Scientist: The target is a bacterial thioesterase superfamily protein: MTDLPDVSAMNEFQRGTLADTLGISFTEVSLDRVVATMPVERKVHQPFGLLHGGASVVLAESLASVAGWANVMHNNQLVVGVEINANHLRSIRSGVVTGVATPLHRGRRTQVWEVRISDEQDRLICVSRCTVAVVDAEA

The starting minibinder is: SDAEDKAVDEMADRFFKSFKSKKFTPEQQKEVKKRARRFRRKFKATDVEVRAFIFRYLLYLARN

Predicted complex (target, then binder):
């Protein structure tokens, strides 16, 4: 059995960082799947009162980063973001969105994660791909 | 300072509780706190940096 940290430990780890600021909360962490939620409230709105596309990108990058790290943490390695792209497919102004990261590629030095973000009715809000680089942890 | 040490200890205690599938012995918990306090003082570390230090050390302990 893999010794991945508990979801509660992952959420405690993010305290005081950007993900915490936006209310991002991880609900599943595994080698092949990472899930997190983000409430859609004023602090993540764009000026017309809709979920800011950039906030969706923060959720996607957070998911990909945790997913990538989960796959390399046993090697004393970390991941750093290289590229992220996103297509914003549906506007939303309230509720909670759920993001799910699944792998497209897990190489020695490079990983690519697909992130799908959905509303409470399972409608697709955003689809993203995020590339992370694998780096050795510093001492 | 005693206040800084207390803040570090509280961070560590929150982490011990957050690792629900792995429990750390009183000896391990004491060592984690000792190292985290030393790290905070040596590097003038921020709360975020101290939390990261504690988290990584607990991952190490959970693996070994």

Colleague: Every structure and binding outcome discussed here is computed rather than measured.

Scientist: What does D47A/R63N do? Binder Asp47 has no stable contact, and Arg63 only grazes target His74.

Colleague: The pair is predicted to be harmless but no help, so the starting design remains our template. Asn63 meets target Thr2 and hydrogen-bonds to the Asp3 backbone, but contacts lost elsewhere, with target Arg15 and Met10, may offset that.

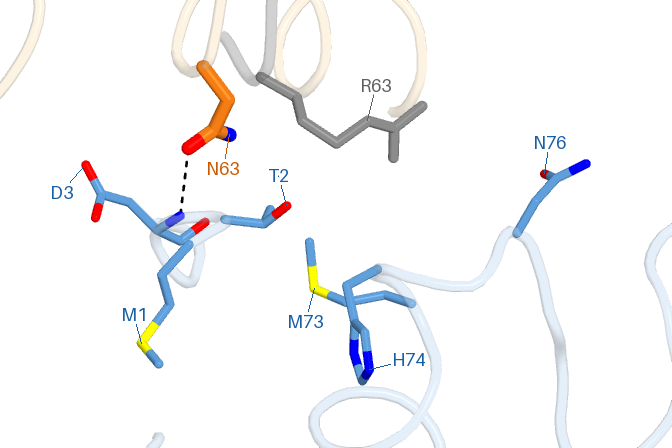
R63N near target Thr2, Asp3 and His74, with the old side chain gray, the new one orange and target residues blue. Each close-up shows one of several predicted models, with close polar atoms joined by dashes; only those that persist from model to model count as bonds in the text.

Scientist: And S18T/F19R? Both original residues touch target Ala9, and Ser18 also hydrogen-bonds through its backbone to target Ser8.

Colleague: Predicted affinity falls sharply, and the binder cannot be placed reliably. Branched threonine may crowd this spot, or charged arginine may suit the nonpolar alanine poorly.

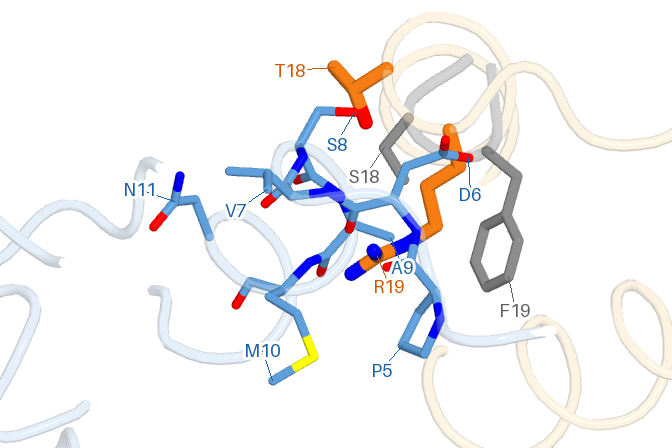
S18T/F19R laid onto the template's pose near target Ser8 and Ala9.

Scientist: What about S21Y/R63L? Binder Ser21 hydrogen-bonds to target Asp6, while Arg63 brushes target His74.

Colleague: This variant is a poorer predicted binder, with an uncertain pose. Bulky tyrosine may be unable to reproduce serine's hydrogen bonding, though leucine could also contribute.

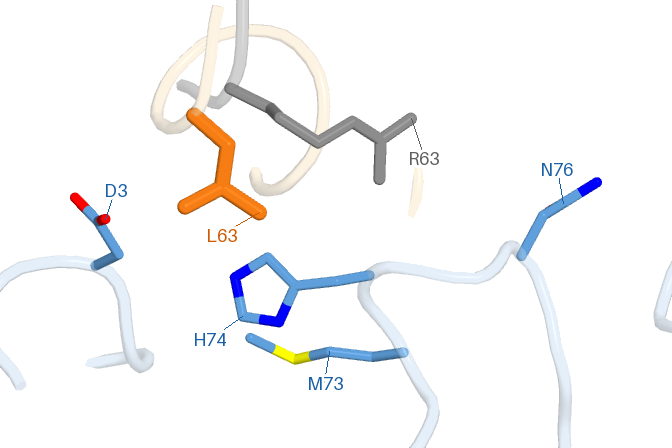
R63L near target Met73, His74 and Asn76.

Scientist: Binder Phe55 lies against target Pro5, Ala9, Met10, Phe13 and Trp69. How does F55M fare?

Colleague: It is predicted to impair binding, and no dependable pose emerges. Methionine is still hydrophobic, so this patch probably favors the broad, rigid ring in particular.

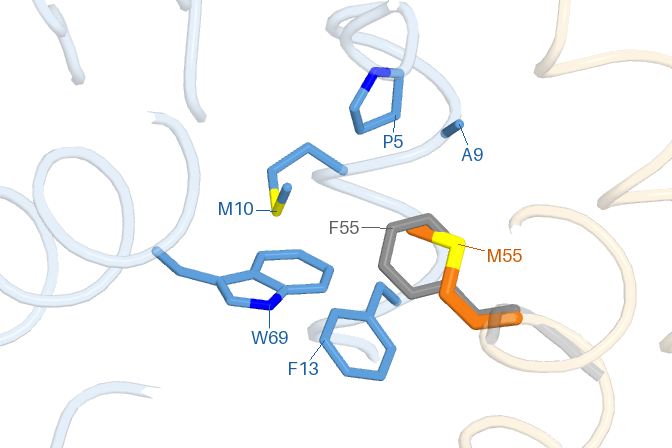
F55M among target Pro5, Ala9, Met10, Phe13 and Trp69.

Scientist: Then S21R/F55Y, changing the residues that face target Asp6 and that same patch?

Colleague: The predicted effect is negative. Arg21 forms a salt bridge with target Asp6 and a hydrogen bond to the Leu4 backbone, but Tyr55 loses target Pro5 and Met10. Its hydroxyl may be unwelcome among nonpolar neighbors, although the edits cannot be separated.

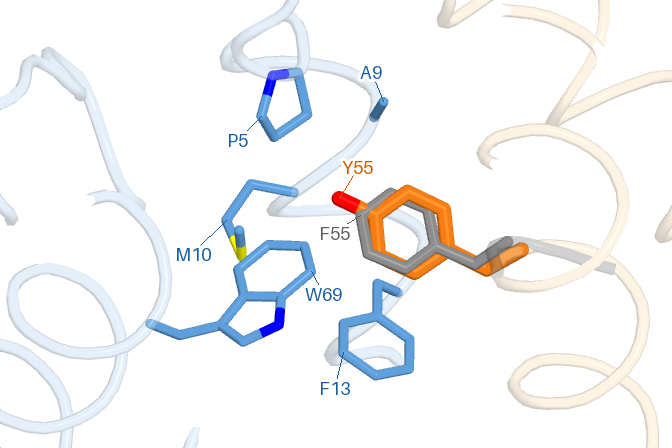
F55Y with target Pro5, Met10, Phe13 and Trp69.

Scientist: What happens with A62K/R63P? Binder Ala62 has no lasting contact, and Arg63 has just its light touch on target His74.

Colleague: Predicted affinity rises, and this becomes the template. Neither new residue holds the target, but binder Tyr60 gains a hydrogen bond to the backbone of target Met73. Perhaps the altered tail positions Tyr60 better.

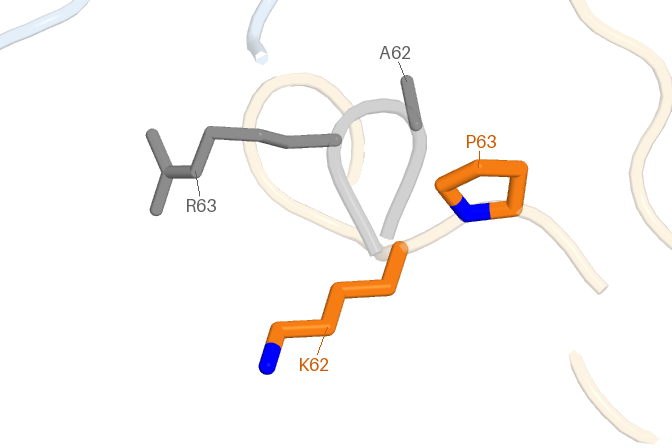
A62K/R63P with the old binder laid onto the new pose and no target residue close enough to draw.

Scientist: How about S21D/F55R? Binder Ser21 still bonds to target Asp6, and Phe55 still covers the nonpolar patch.

Colleague: That is predicted to be very harmful, leaving no trustworthy pose. It plausibly combines two penalties: an acid facing an acid, and a charge on a hydrophobic surface.

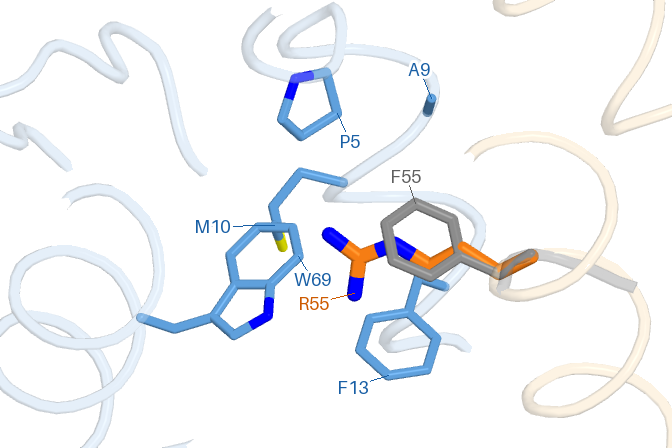
F55R laid onto the template's pose near target Pro5, Phe13 and Trp69.

Scientist: And V48P/A52I? Binder Val48 rests on target Thr17, and Ala52 just reaches target Phe13.

Colleague: Predicted affinity falls. Ile52 makes fuller contact with Phe13, but Pro48 loses Thr17. Proline also lacks a backbone amide hydrogen and may disturb this part of the third helix.

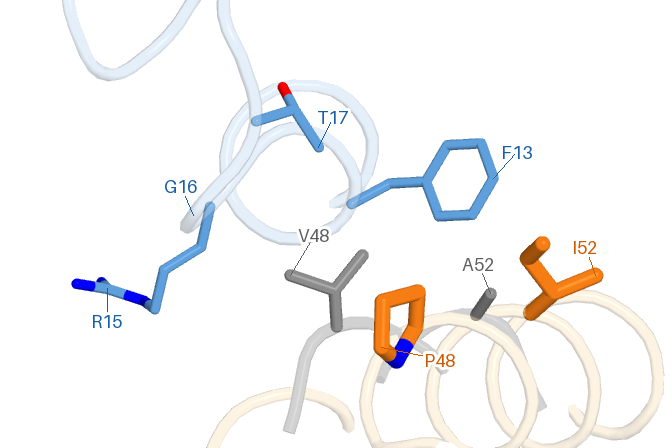
V48P/A52I beside target Phe13, Gly16 and Thr17.

Scientist: What does S18P/F19M do, where the binder's serine meets target Ser8 and Ala9 and its phenylalanine meets Ala9?

Colleague: It gives a poorer predicted binder. Pro18 touches Ser8 without the backbone hydrogen bonds, and Met19 only skims target Asp6 and Ala9. Binder Lys20 and Ser21 also lose their bonds to Asp6, suggesting that the loop shifts.

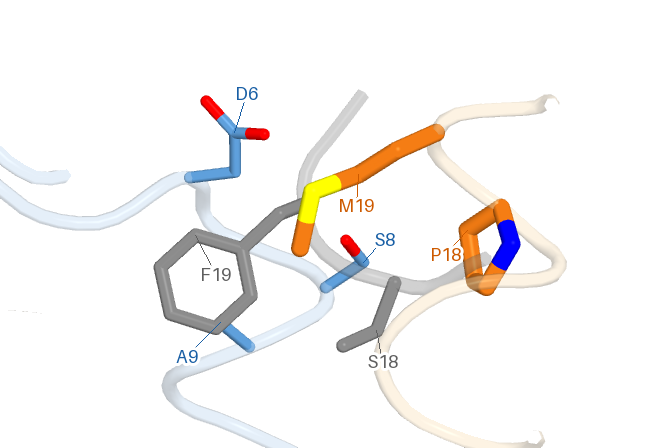
S18P/F19M near target Asp6, Ser8 and Ala9, with the old binder laid onto the new pose.

Scientist: Binder Lys23 sits in a loop without any persistent target contact. What is the effect of K23P?

Colleague: It is predicted to be helpful and joins the template. Pro23 makes no stable contact either, though binder Ser18 now reaches target Glu12. Proline restricts the backbone and may steady the loop, but contacts alone explain little here.

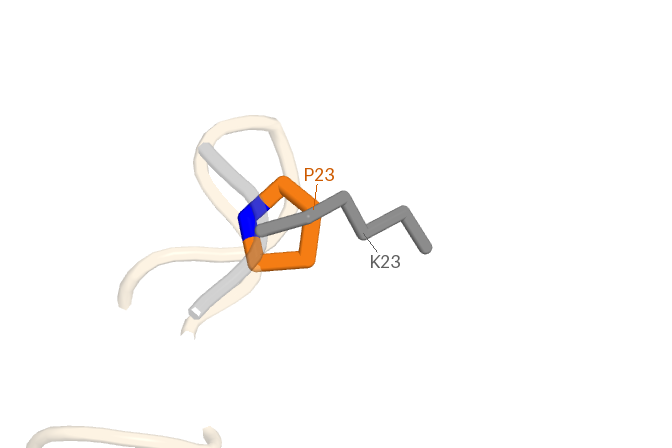
K23P, with no target residue close enough to draw.

Scientist: And S18A/R56F? Binder Ser18 touches target Ala9 and Glu12, with backbone bonds to Ser8 and Ala9. Binder Arg56 hydrogen-bonds to target Asn76.

Colleague: Together they are predicted to improve binding, and both enter the template. Ala18 keeps those backbone bonds, which need no hydroxyl. Phe56 trades the Asn76 bond for contact with target Phe13, Trp69 and Leu78, while binder Val48 picks up target Gly16 and Thr17. Wider hydrophobic coverage is a likely reason, though neither edit is tested alone.

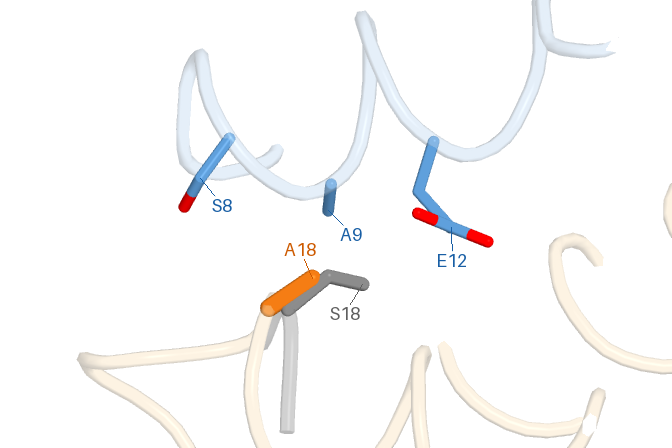
S18A beside target Ser8, Ala9 and Glu12.

Scientist: What about V48S/F56V, replacing that valine on target Gly16 and Thr17 and that ring on Phe13, Trp69 and Leu78?

Colleague: The pair is predicted to be harmful. Neither new residue keeps a stable contact. Both are smaller than those they replace and probably fall short of the target surface.

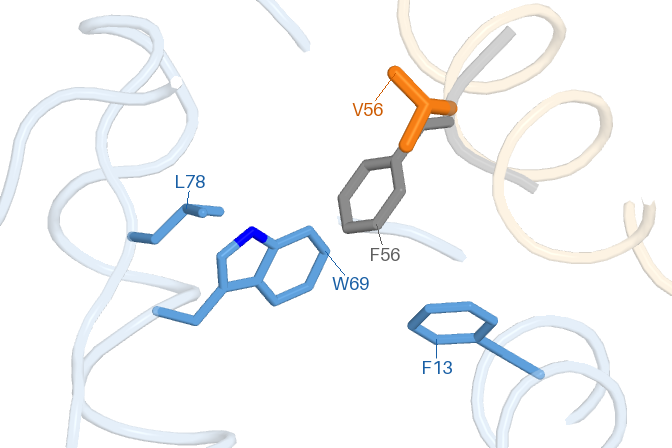
F56V near target Phe13, Trp69 and Leu78.

Scientist: How does S21D fare alone? The binder's serine bonds to target Asp6 through both backbone and side chain.

Colleague: Its predicted effect is negative. Asp21 keeps the backbone bond but loses the other, and brings a negative charge close to Asp6. Repulsion probably replaces a favorable pairing.

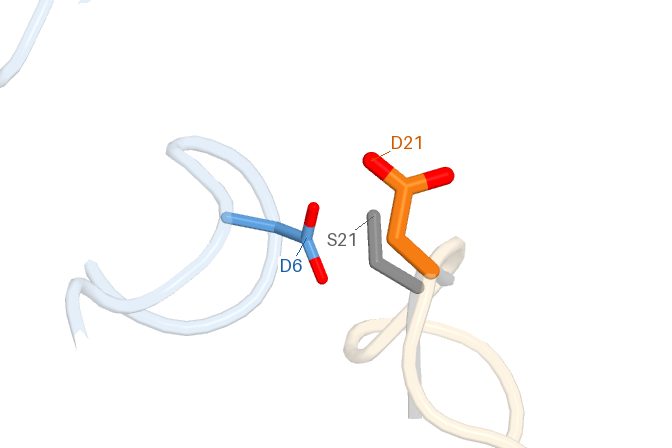
S21D beside target Asp6.

Scientist: Binder Leu59 nestles against target Thr2, Pro5, Trp69 and Met73. What does L59F do?

Colleague: Predicted affinity falls. Phe59 keeps Pro5 and Met73 and adds target Leu4, but loses Thr2 and Trp69. Binder Tyr60 loses Thr2 too. The larger, flat ring seems to fit this space less well than leucine.

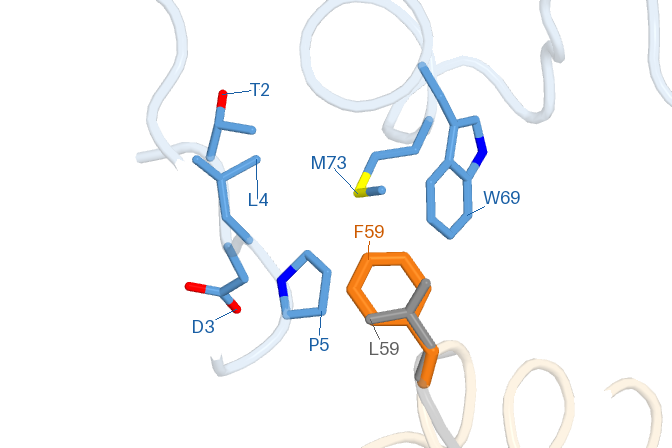
L59F among target Thr2, Leu4, Pro5, Trp69 and Met73.

Scientist: And V48I/R51V? Binder Val48 contacts target Gly16 and Thr17, while Arg51 lies along target Arg15 and hydrogen-bonds to its backbone.

Colleague: This is a far poorer predicted binder, with no reliable placement. Valine removes a charge near Arg15, but its side chain cannot make arginine's hydrogen bond. That loss, or crowding by Ile48, may be responsible.

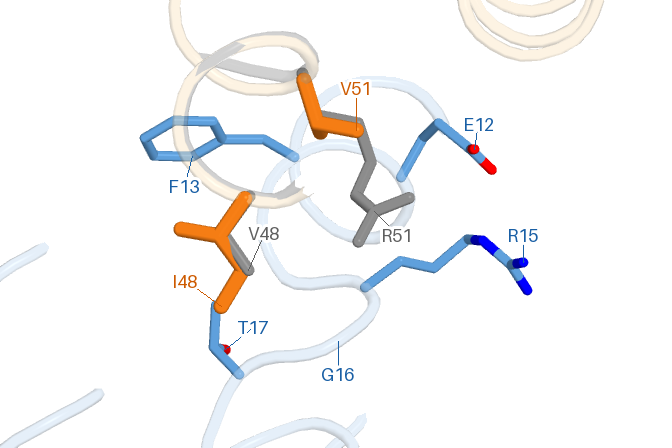
V48I/R51V laid onto the template's pose near target Arg15, Gly16 and Thr17.

Scientist: What about F15N/R51Q? Binder Phe15 leans on target Glu12 and Phe13, and Arg51 has that bond to target Arg15.

Colleague: The variant is predicted to impair binding. Asn15 only grazes Glu12, and Gln51 bonds to the Glu12 backbone instead of Arg15. Binder Val48 and Ala52 lose target Gly16 and Phe13, respectively. Reduced coverage of Phe13 may matter, as may the relocated bond.

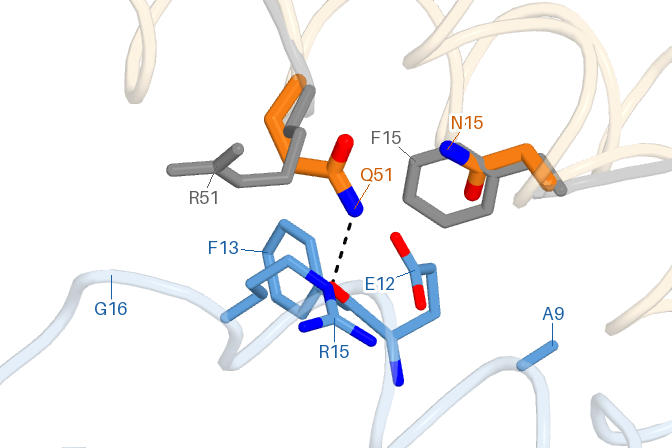
F15N/R51Q near target Glu12, Phe13 and Arg15.

Scientist: Which design comes out best overall?

Colleague: The template carrying S18A/K23P/R56F/A62K/R63P is a far better predicted binder than the start, with a confidently modelled interface: SDAEDKAVDEMADRFFKAFKSKPFTPEQQKEVKKRARRFRRKFKATDVEVRAFIFFYLLYLKPN

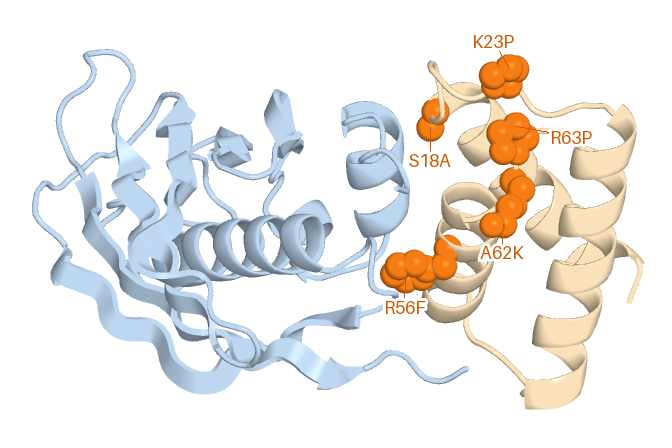
The whole final complex, with the target pale blue, the binder pale orange and side chains that differ from the start as orange spheres.

Scientist: So what does this target want from a binder?

Colleague: The predictions favor well-fitted hydrophobic coverage around target Phe13 and Trp69. On the binder, that means phenylalanine at 15, 55 and 56 and leucine at 59, with Val48 reaching target Gly16 and Thr17. Shape appears to matter, since methionine at 55 and phenylalanine at 59 each lower predicted affinity on their own.

Around that core, they favor a small residue at binder position 18 that preserves the backbone bonds, Phe19 against target Ala9, and a small hydrogen-bond donor, Ser21, facing target Asp6. Binder Arg51 and Tyr60 supply bonds to the target backbone. Several of these preferences rest on paired edits and are therefore less certain.

Proline is favored at loop position 23 and, alongside Lys62, at 63, but variants placing it in the contacting helices at 18 or 48 are disfavored. The predictions also argue against an acid at 21, polarity or charge at 55, and short side chains at 51 and 56.